Researcher: The target is acireductone dioxygenase from Sclerotinia sclerotiorum.

Target sequence: MRAYWFDNKEGDQRELHDSGRDVDPEYLEKLGVLYYHFADEKDVDKLASDRSYKNRDVITVSPQKMGDVYEEKVKMFFNEHLHEDEEIRYIRDGAGFFDVRSEGDEWVRIRLEKDDLIILPAGIYHRFTTDDKNYIQAMRLFKEEPKWTPLNRGPEVDANPYRKEYLQTVPAIASQ

Starting minibinder: GLEKLKRLYKKFNKLSKEHKAVYKAAEAFQRYVENLLKNGLIDDLEFQEKFFEHTDYQMEYVKILRKFNKVHEEIKKELQ

Predicted starting complex, target first:
């Protein structure tokens, strides 16, 4: 796993966009983002049990699986959104970028690859894309019944109770 | 003025209704697919295909949301 500040430059979303400023897992934890590295899926099962994750599925994002609609769909996945529950992703194969909003509404880019697991808190704005290899296979885990429709950022979602609760945590960290 | 705000709020309300309708349709489709998988009527490959079919609802939702957000910003500007 590598995390770094997004460079805010024009270019394809799947490029590195590496500002040269690294972000460590300790800073991600201040945003409520947890990271694990599990080469053995038994450790994923243990984490899921400890955190009461009750449902899971496996999704493959690639031109091979999606055909001609891949480019359109991968652009759609890059629309920033939140969930009313944790977002848990374990990468079985390939790689992708999970960008999260941070202090000052700045993007942190998180590159995940095989054996990486990330947990995004409810209410954090984030976005997803594959990298320039155009391939990721991810296990999705859920505490509650899955909700496939994300809540895309906008005036109504900015007022969402889970967003408001999350911000009470983040402003306290930002004041440091 | 007032007439412009009335037009903007009418458009805002229309887009909000359309947005909610697509969200409900997406929810109904998800439930349908999950029931098919639970009852053994589709396999994992078919599940992934239907998951990506669900993303068509998400794309429509995003299109409507972009229009909605633009109208919202116009209303904010008019109230300044």
């Amino acid at each position: 796993m590598r995390a770094y500040w997004f460079d805010n430059k024009e270019g394809d979303q799947r490029e590195l966009h590496d500002s040269g400023r690294d972000v460590d897992p300790e800073y991600l934890e201040k945003l409520g983002v947890l990271y694990y590295h599990f080469a053995d899926e038994k450790d994923v099962d243990k984490l899921a049990s400890d955190r009461s994750y009750k449902n899971r599925d496996v999704i493959t994002v690639s031109p091979q699986k999606m055909g001609d609609v891949y480019e359109e769909k991968v652009k759609m996945f890059f629309n920033e959104h939140l969930h009313e529950d944790e977002e848990i992703r374990y990468i079985r194969d390939g790689a992708g970028f999970f960008d999260v909003r941070s202090e000052g509404d700045e993007w942190v880019r998180i590159r995940l690859e095989k054996d990486d697991l990330i947990i995004l808190p409810a209410g954090i704005y984030h976005r997803f894309t594959t990298d320039d290899k155009n391939y990721i296979q991810a296990m999705r885990l859920f505490k509650e019944e899955p909700k496939w429709t994300p809540l895309n950022r906008g005036p109504e979602v900015d007022a969402n109770p889970y967003r408001k609760e999350y911000l009470q945590t983040v402003p306290a960290i930002a004041s440091q | 003025g007032l007439e412009k705000l009335k037009r903007l709020y009418k458009k805002f309300n229309k887009l909000s209704k359309e947005h909610k309708a697509v969200y409900k349709a997406a929810e109904a489709f998800q439930r349908y697919v999950e029931n098919l998988l639970k009852n053994g009527l589709i396999d994992d490959l078919e599940f992934q295909e239907k998951f990506f079919e669900h993303t068509d609802y998400q794309m429509e939702y995003v299109k409507i949301l972009r229009k909605f957000n633009k109208v919202h910003e116009e209303i904010k500007k008019e109230l300044q």

All structures and outcomes here are computed, so they are presumably reasonable guesses rather than measurements.

The first trial changes the binder from F to L at position 12 and E to F at position 34. What happens?

Modeller: F12 has no steady target contact, and E34 only grazes target P146 and W148. The variant is superior by the score and becomes the incumbent. L12 also lacks a partner, while F34 lies against target N55, E145 and P146, so the ring probably supplies the gain.

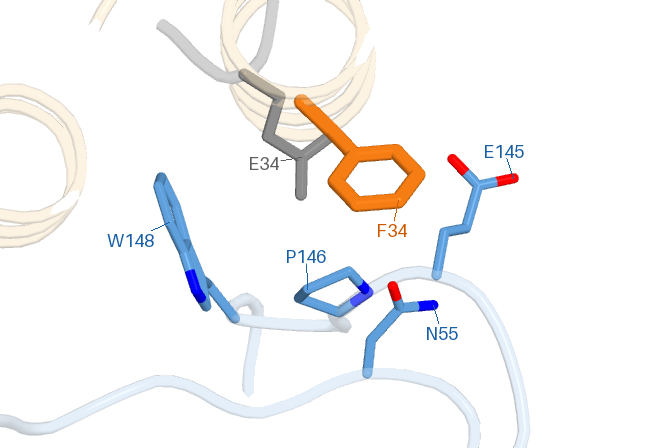
E to F at position 34, old side chain gray and new orange, with target N55, E145, P146 and W148 in blue. Only one of the repeated predictions is pictured each time, with dashes for its possible hydrogen bonds; some don't hold up in repeat predictions, and the text doesn't count them.

Researcher: What about Q to E at position 30, V to L at 33 and H to L at 54?

Modeller: All three touch target W148. Q30 hydrogen-bonds to the target backbone at P146 and W148, and H54 to target T149. This scores as far inferior, with no reliable placement of the binder. Disrupted hydrogen bonds may be responsible, but no substitution is isolated.

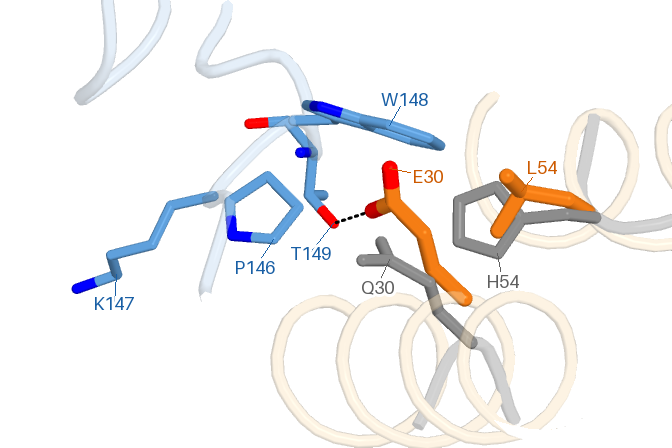
Q to E at position 30 and H to L at 54, with target P146 through T149.

Researcher: And Q to A at position 58 with Y to L at 61?

Modeller: Q58 contacts target M76 and P150, Y61 contacts target T149 and P150, and both hydrogen-bond to the target backbone. The pair is far inferior by the score, and the binder's placement is uncertain. Shrinking both neighbours may remove too much support.

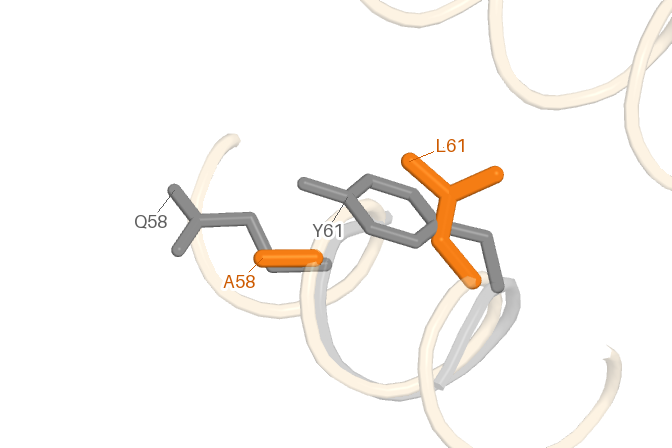
Q to A at position 58 and Y to L at 61, with the old binder overlaid on the new pose.

Researcher: Y to N at position 23 and Q to M at 48?

Modeller: Y23 rests on target T149 and L151, and Q48 on target I59. The score rates this inferior. M48 contacts target I59 and T60, but N23 hardly reaches T149, suggesting that the lost ring matters.

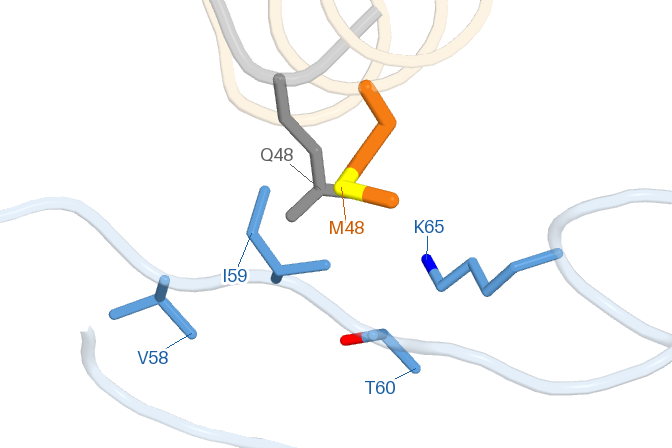
Q to M at position 48, with target V58, I59, T60 and K65.

Researcher: F to L at position 52, Y to L at 61 and V to S at 62?

Modeller: F52 touches target I59 and M66, Y61 holds target T149 and P150, and V62 skims target N79 and N152. This is superior by the score, and all three carry forward. L52 nestles against target M66, V69 and K73, while S62 hydrogen-bonds to N79 and N152. These gains may outweigh L61's scant contact.

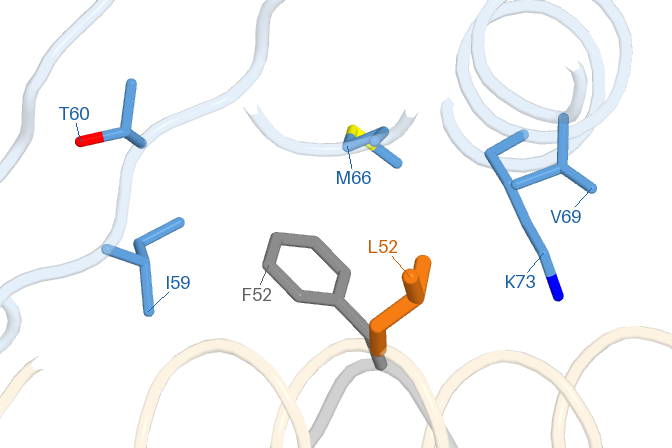
F to L at position 52, with target I59, T60, M66, V69 and K73.

Researcher: Q to W at position 30 and L to Y at 52?

Modeller: Q30 bonds to the target backbone at P146 and W148, and L52 occupies that helical patch. The result is far inferior by the score. W30 touches W148 without either bond, and Y52 shifts to target T60, K65 and M66. Other binder contacts with W148 disappear, so the added bulk probably disturbs the fit.

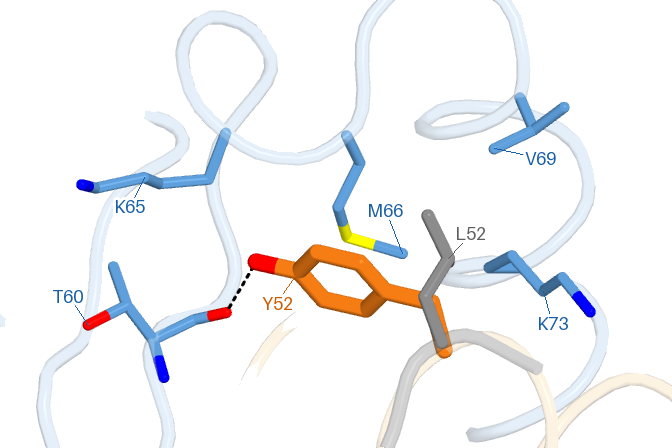
L to Y at position 52, with target T60, K65, M66, V69 and K73.

Researcher: Y to F at position 23 and L to F at 52?

Modeller: Y23 covers target T149 and L151, and L52 meets target M66, V69 and K73. The score is about level, so the incumbent stays. F23 keeps both contacts, suggesting the hydroxyl is dispensable, and F52 finds alternative packing against target I59, K65 and M66.

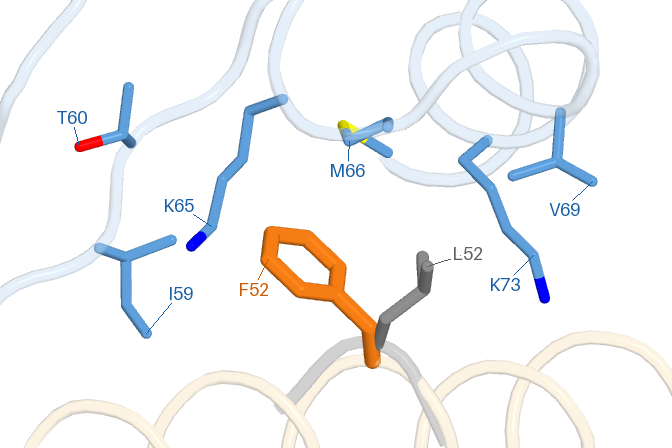
L to F at position 52, with target I59, K65, M66, V69 and K73.

Researcher: V to F at position 33 and Q to L at 48?

Modeller: V33 touches target W148, and Q48 bonds to the backbone of target T60. By the score, this is far inferior. L48 loses that bond and touches target K65. F33 contacts W148 while binder F47 no longer does, which may reflect crowding.

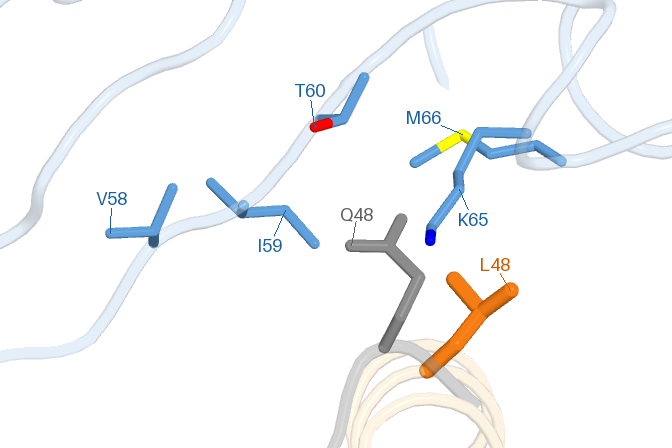
Q to L at position 48, with target V58, I59, T60, K65 and M66.

Researcher: F to Y at position 34 and Q to Y at 58?

Modeller: F34 lies against target N55, E145 and P146, and Q58 against target M76 and P150. This scores about the same and is not kept. Y34 hydrogen-bonds to N55, and Y58 adds target F77, T149 and a bond to W148's backbone. Lost contacts with target K73 may offset these gains.

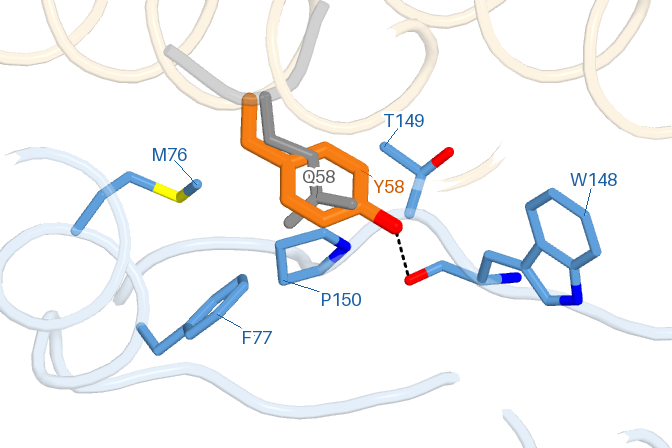
Q to Y at position 58, with target M76, F77, W148, T149 and P150.

Researcher: E to D at position 27, H to F at 54 and Q to A at 58?

Modeller: E27 grazes target T149, H54 bonds to it and touches target W148, and Q58 contacts target M76 and P150. The variant is inferior by the score. D27 has no steady contact. F54 and A58 keep their packing partners, but phenylalanine cannot make the T149 hydrogen bond, and alanine offers less surface. Either could contribute.

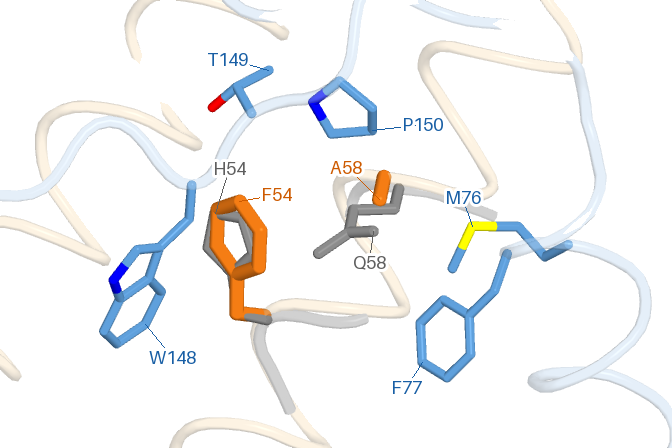
H to F at position 54 and Q to A at 58, with target M76, F77, W148, T149 and P150.

Researcher: Q to A at position 48 and M to E at 59?

Modeller: Q48 bonds to target T60, and M59 spans target E72, K73 and M76. The score hardly moves, leaving the incumbent in place. A48 loses contact, so that bond appears optional. E59 forms a salt bridge with K73 but sits near the like-charged E72, perhaps cancelling the benefit.

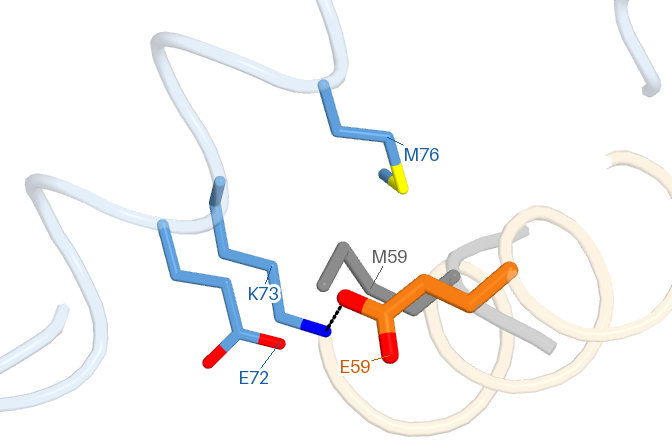
M to E at position 59, with target E72, K73 and M76.

Researcher: S to R at position 16, Y to R at 23 and Q to N at 30?

Modeller: S16 skims target E156, Y23 covers target T149 and L151, and Q30 makes its two backbone bonds. This is roughly a tie by the score, and nothing carries forward. R16 and R23 form salt bridges with target E156 and E84 respectively. These may compensate for the lost ring and for N30 keeping only the bond to target P146.

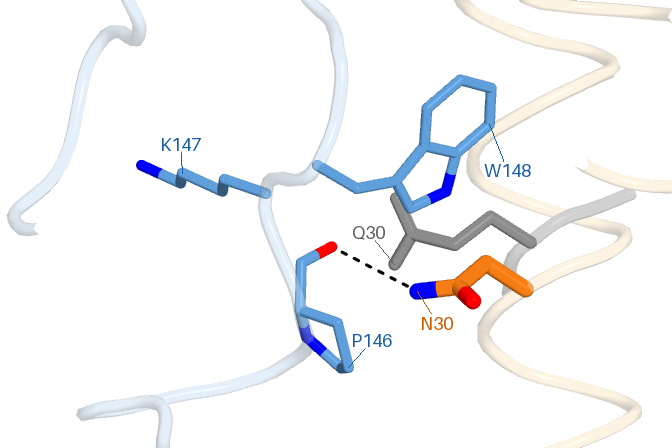
Q to N at position 30, with target P146, K147 and W148.

Researcher: F to R at position 34 and L to Q at 52?

Modeller: F34 covers target N55, E145 and P146, and L52 covers target M66, V69 and K73. The score puts this far inferior, and no dependable binding arrangement emerges. Making both side chains polar plausibly removes two hydrophobic anchors.

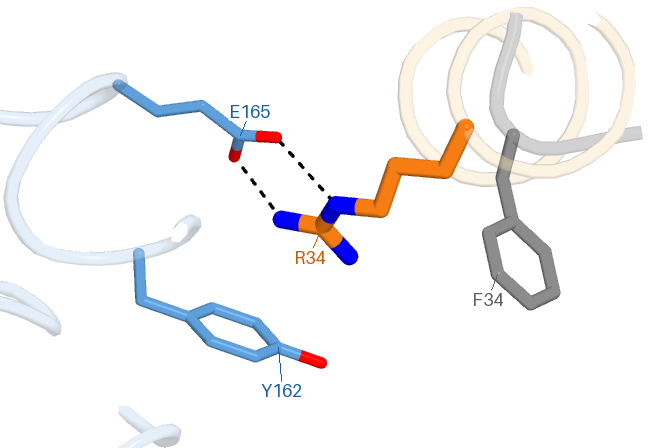
F to R at position 34, with the old binder overlaid on the new pose and target Y162 and E165.

Researcher: T to W at position 55 and M to H at 59?

Modeller: T55 hydrogen-bonds to target K73 and touches target M76 and F77, while M59 spans target E72, K73 and M76. This comes out inferior by the score. W55 contacts target M76, F77 and P150, and H59 only M76. Both let go of K73, a likely cost.

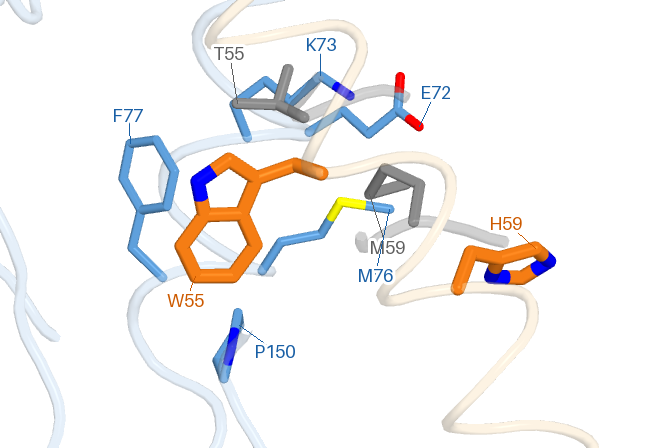
T to W at position 55 and M to H at 59, with target E72, K73, M76, F77 and P150.

Researcher: L to Q at position 65?

Modeller: L65 rests against target N152. The substitution is superior by the score and is kept. Q65 still touches N152 and gains no hydrogen bond, so the contacts do not explain the improvement. An amide may simply suit this polar neighbourhood.

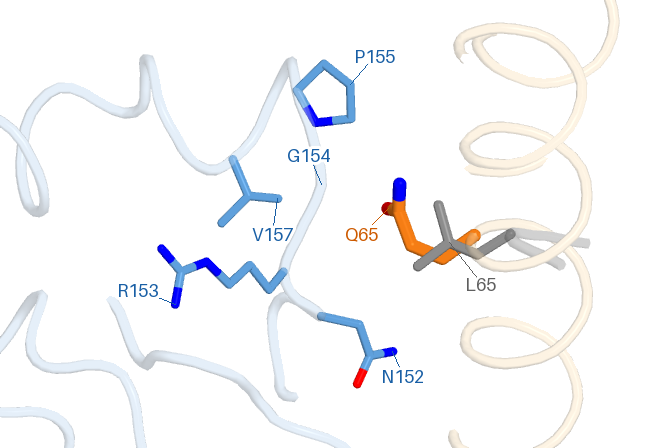
L to Q at position 65, with target N152, R153, G154, P155 and V157.

Researcher: S to V at position 62 and F to M at 68?

Modeller: S62 hydrogen-bonds to target N79, and F68 touches target P155 and E156. The pair is slightly superior by the score and joins the incumbent. V62 packs against target M76 and N79, and M68 retains E156. Binder Q65 and R66 gain hydrogen bonds to E156 and N79 respectively, which may help.

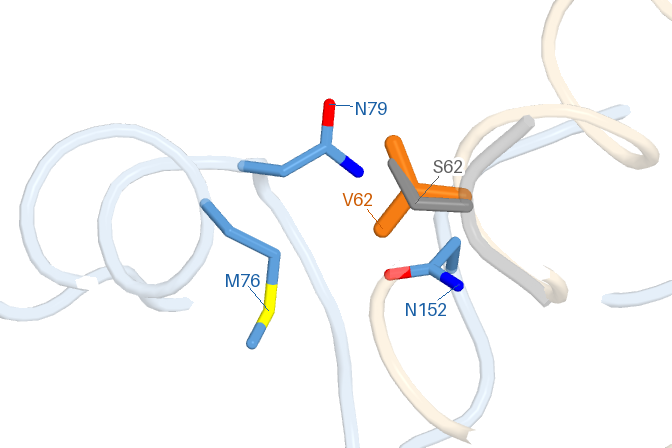
S to V at position 62, with target M76, N79 and N152.

Researcher: Which design ranks highest overall?

Modeller: This incumbent, which is far superior to the start by the score and has a confidently predicted interface. It carries L12, F34, L52, L61, Q65 and M68, with position 62 back to valine.

Its sequence: GLEKLKRLYKKLNKLSKEHKAVYKAAEAFQRYVFNLLKNGLIDDLEFQEKFLEHTDYQMELVKIQRKMNKVHEEIKKELQ

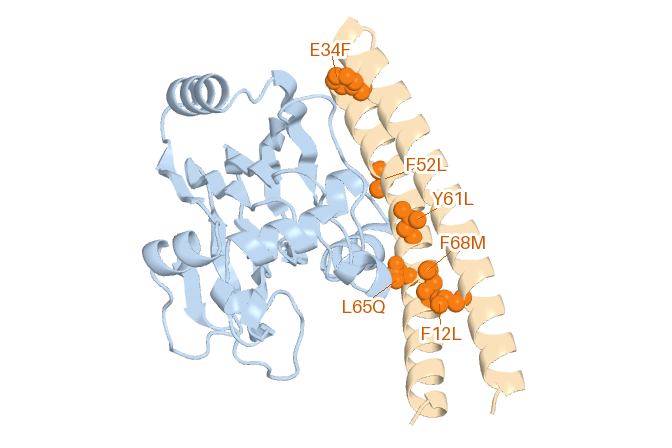
The final complex, target pale blue and binder pale orange, with side chains that differ from the start as orange spheres.

Researcher: What does this target want from a binder?

Modeller: The predictions favor a close fit around the target loop from P146 to T149. Binder Q30 and H54 supply hydrogen bonds, a compact V33 and aromatic F47 flank target W148, and rings at binder positions 23 and 34 add cover.

Against the target's helical patch, they favor leucine or phenylalanine at binder position 52, with T55 and D56 engaging target K73. Position 58 accepts glutamine or tyrosine. Glutamine at 65 is the only gain isolated by a single substitution, while positions 48 and 59 allow some variation.

They disfavor combinations that put bulky rings at binder positions 30, 33 or 55, remove hydrogen bonding at 54, shrink 58 to alanine, or make both 34 and 52 polar.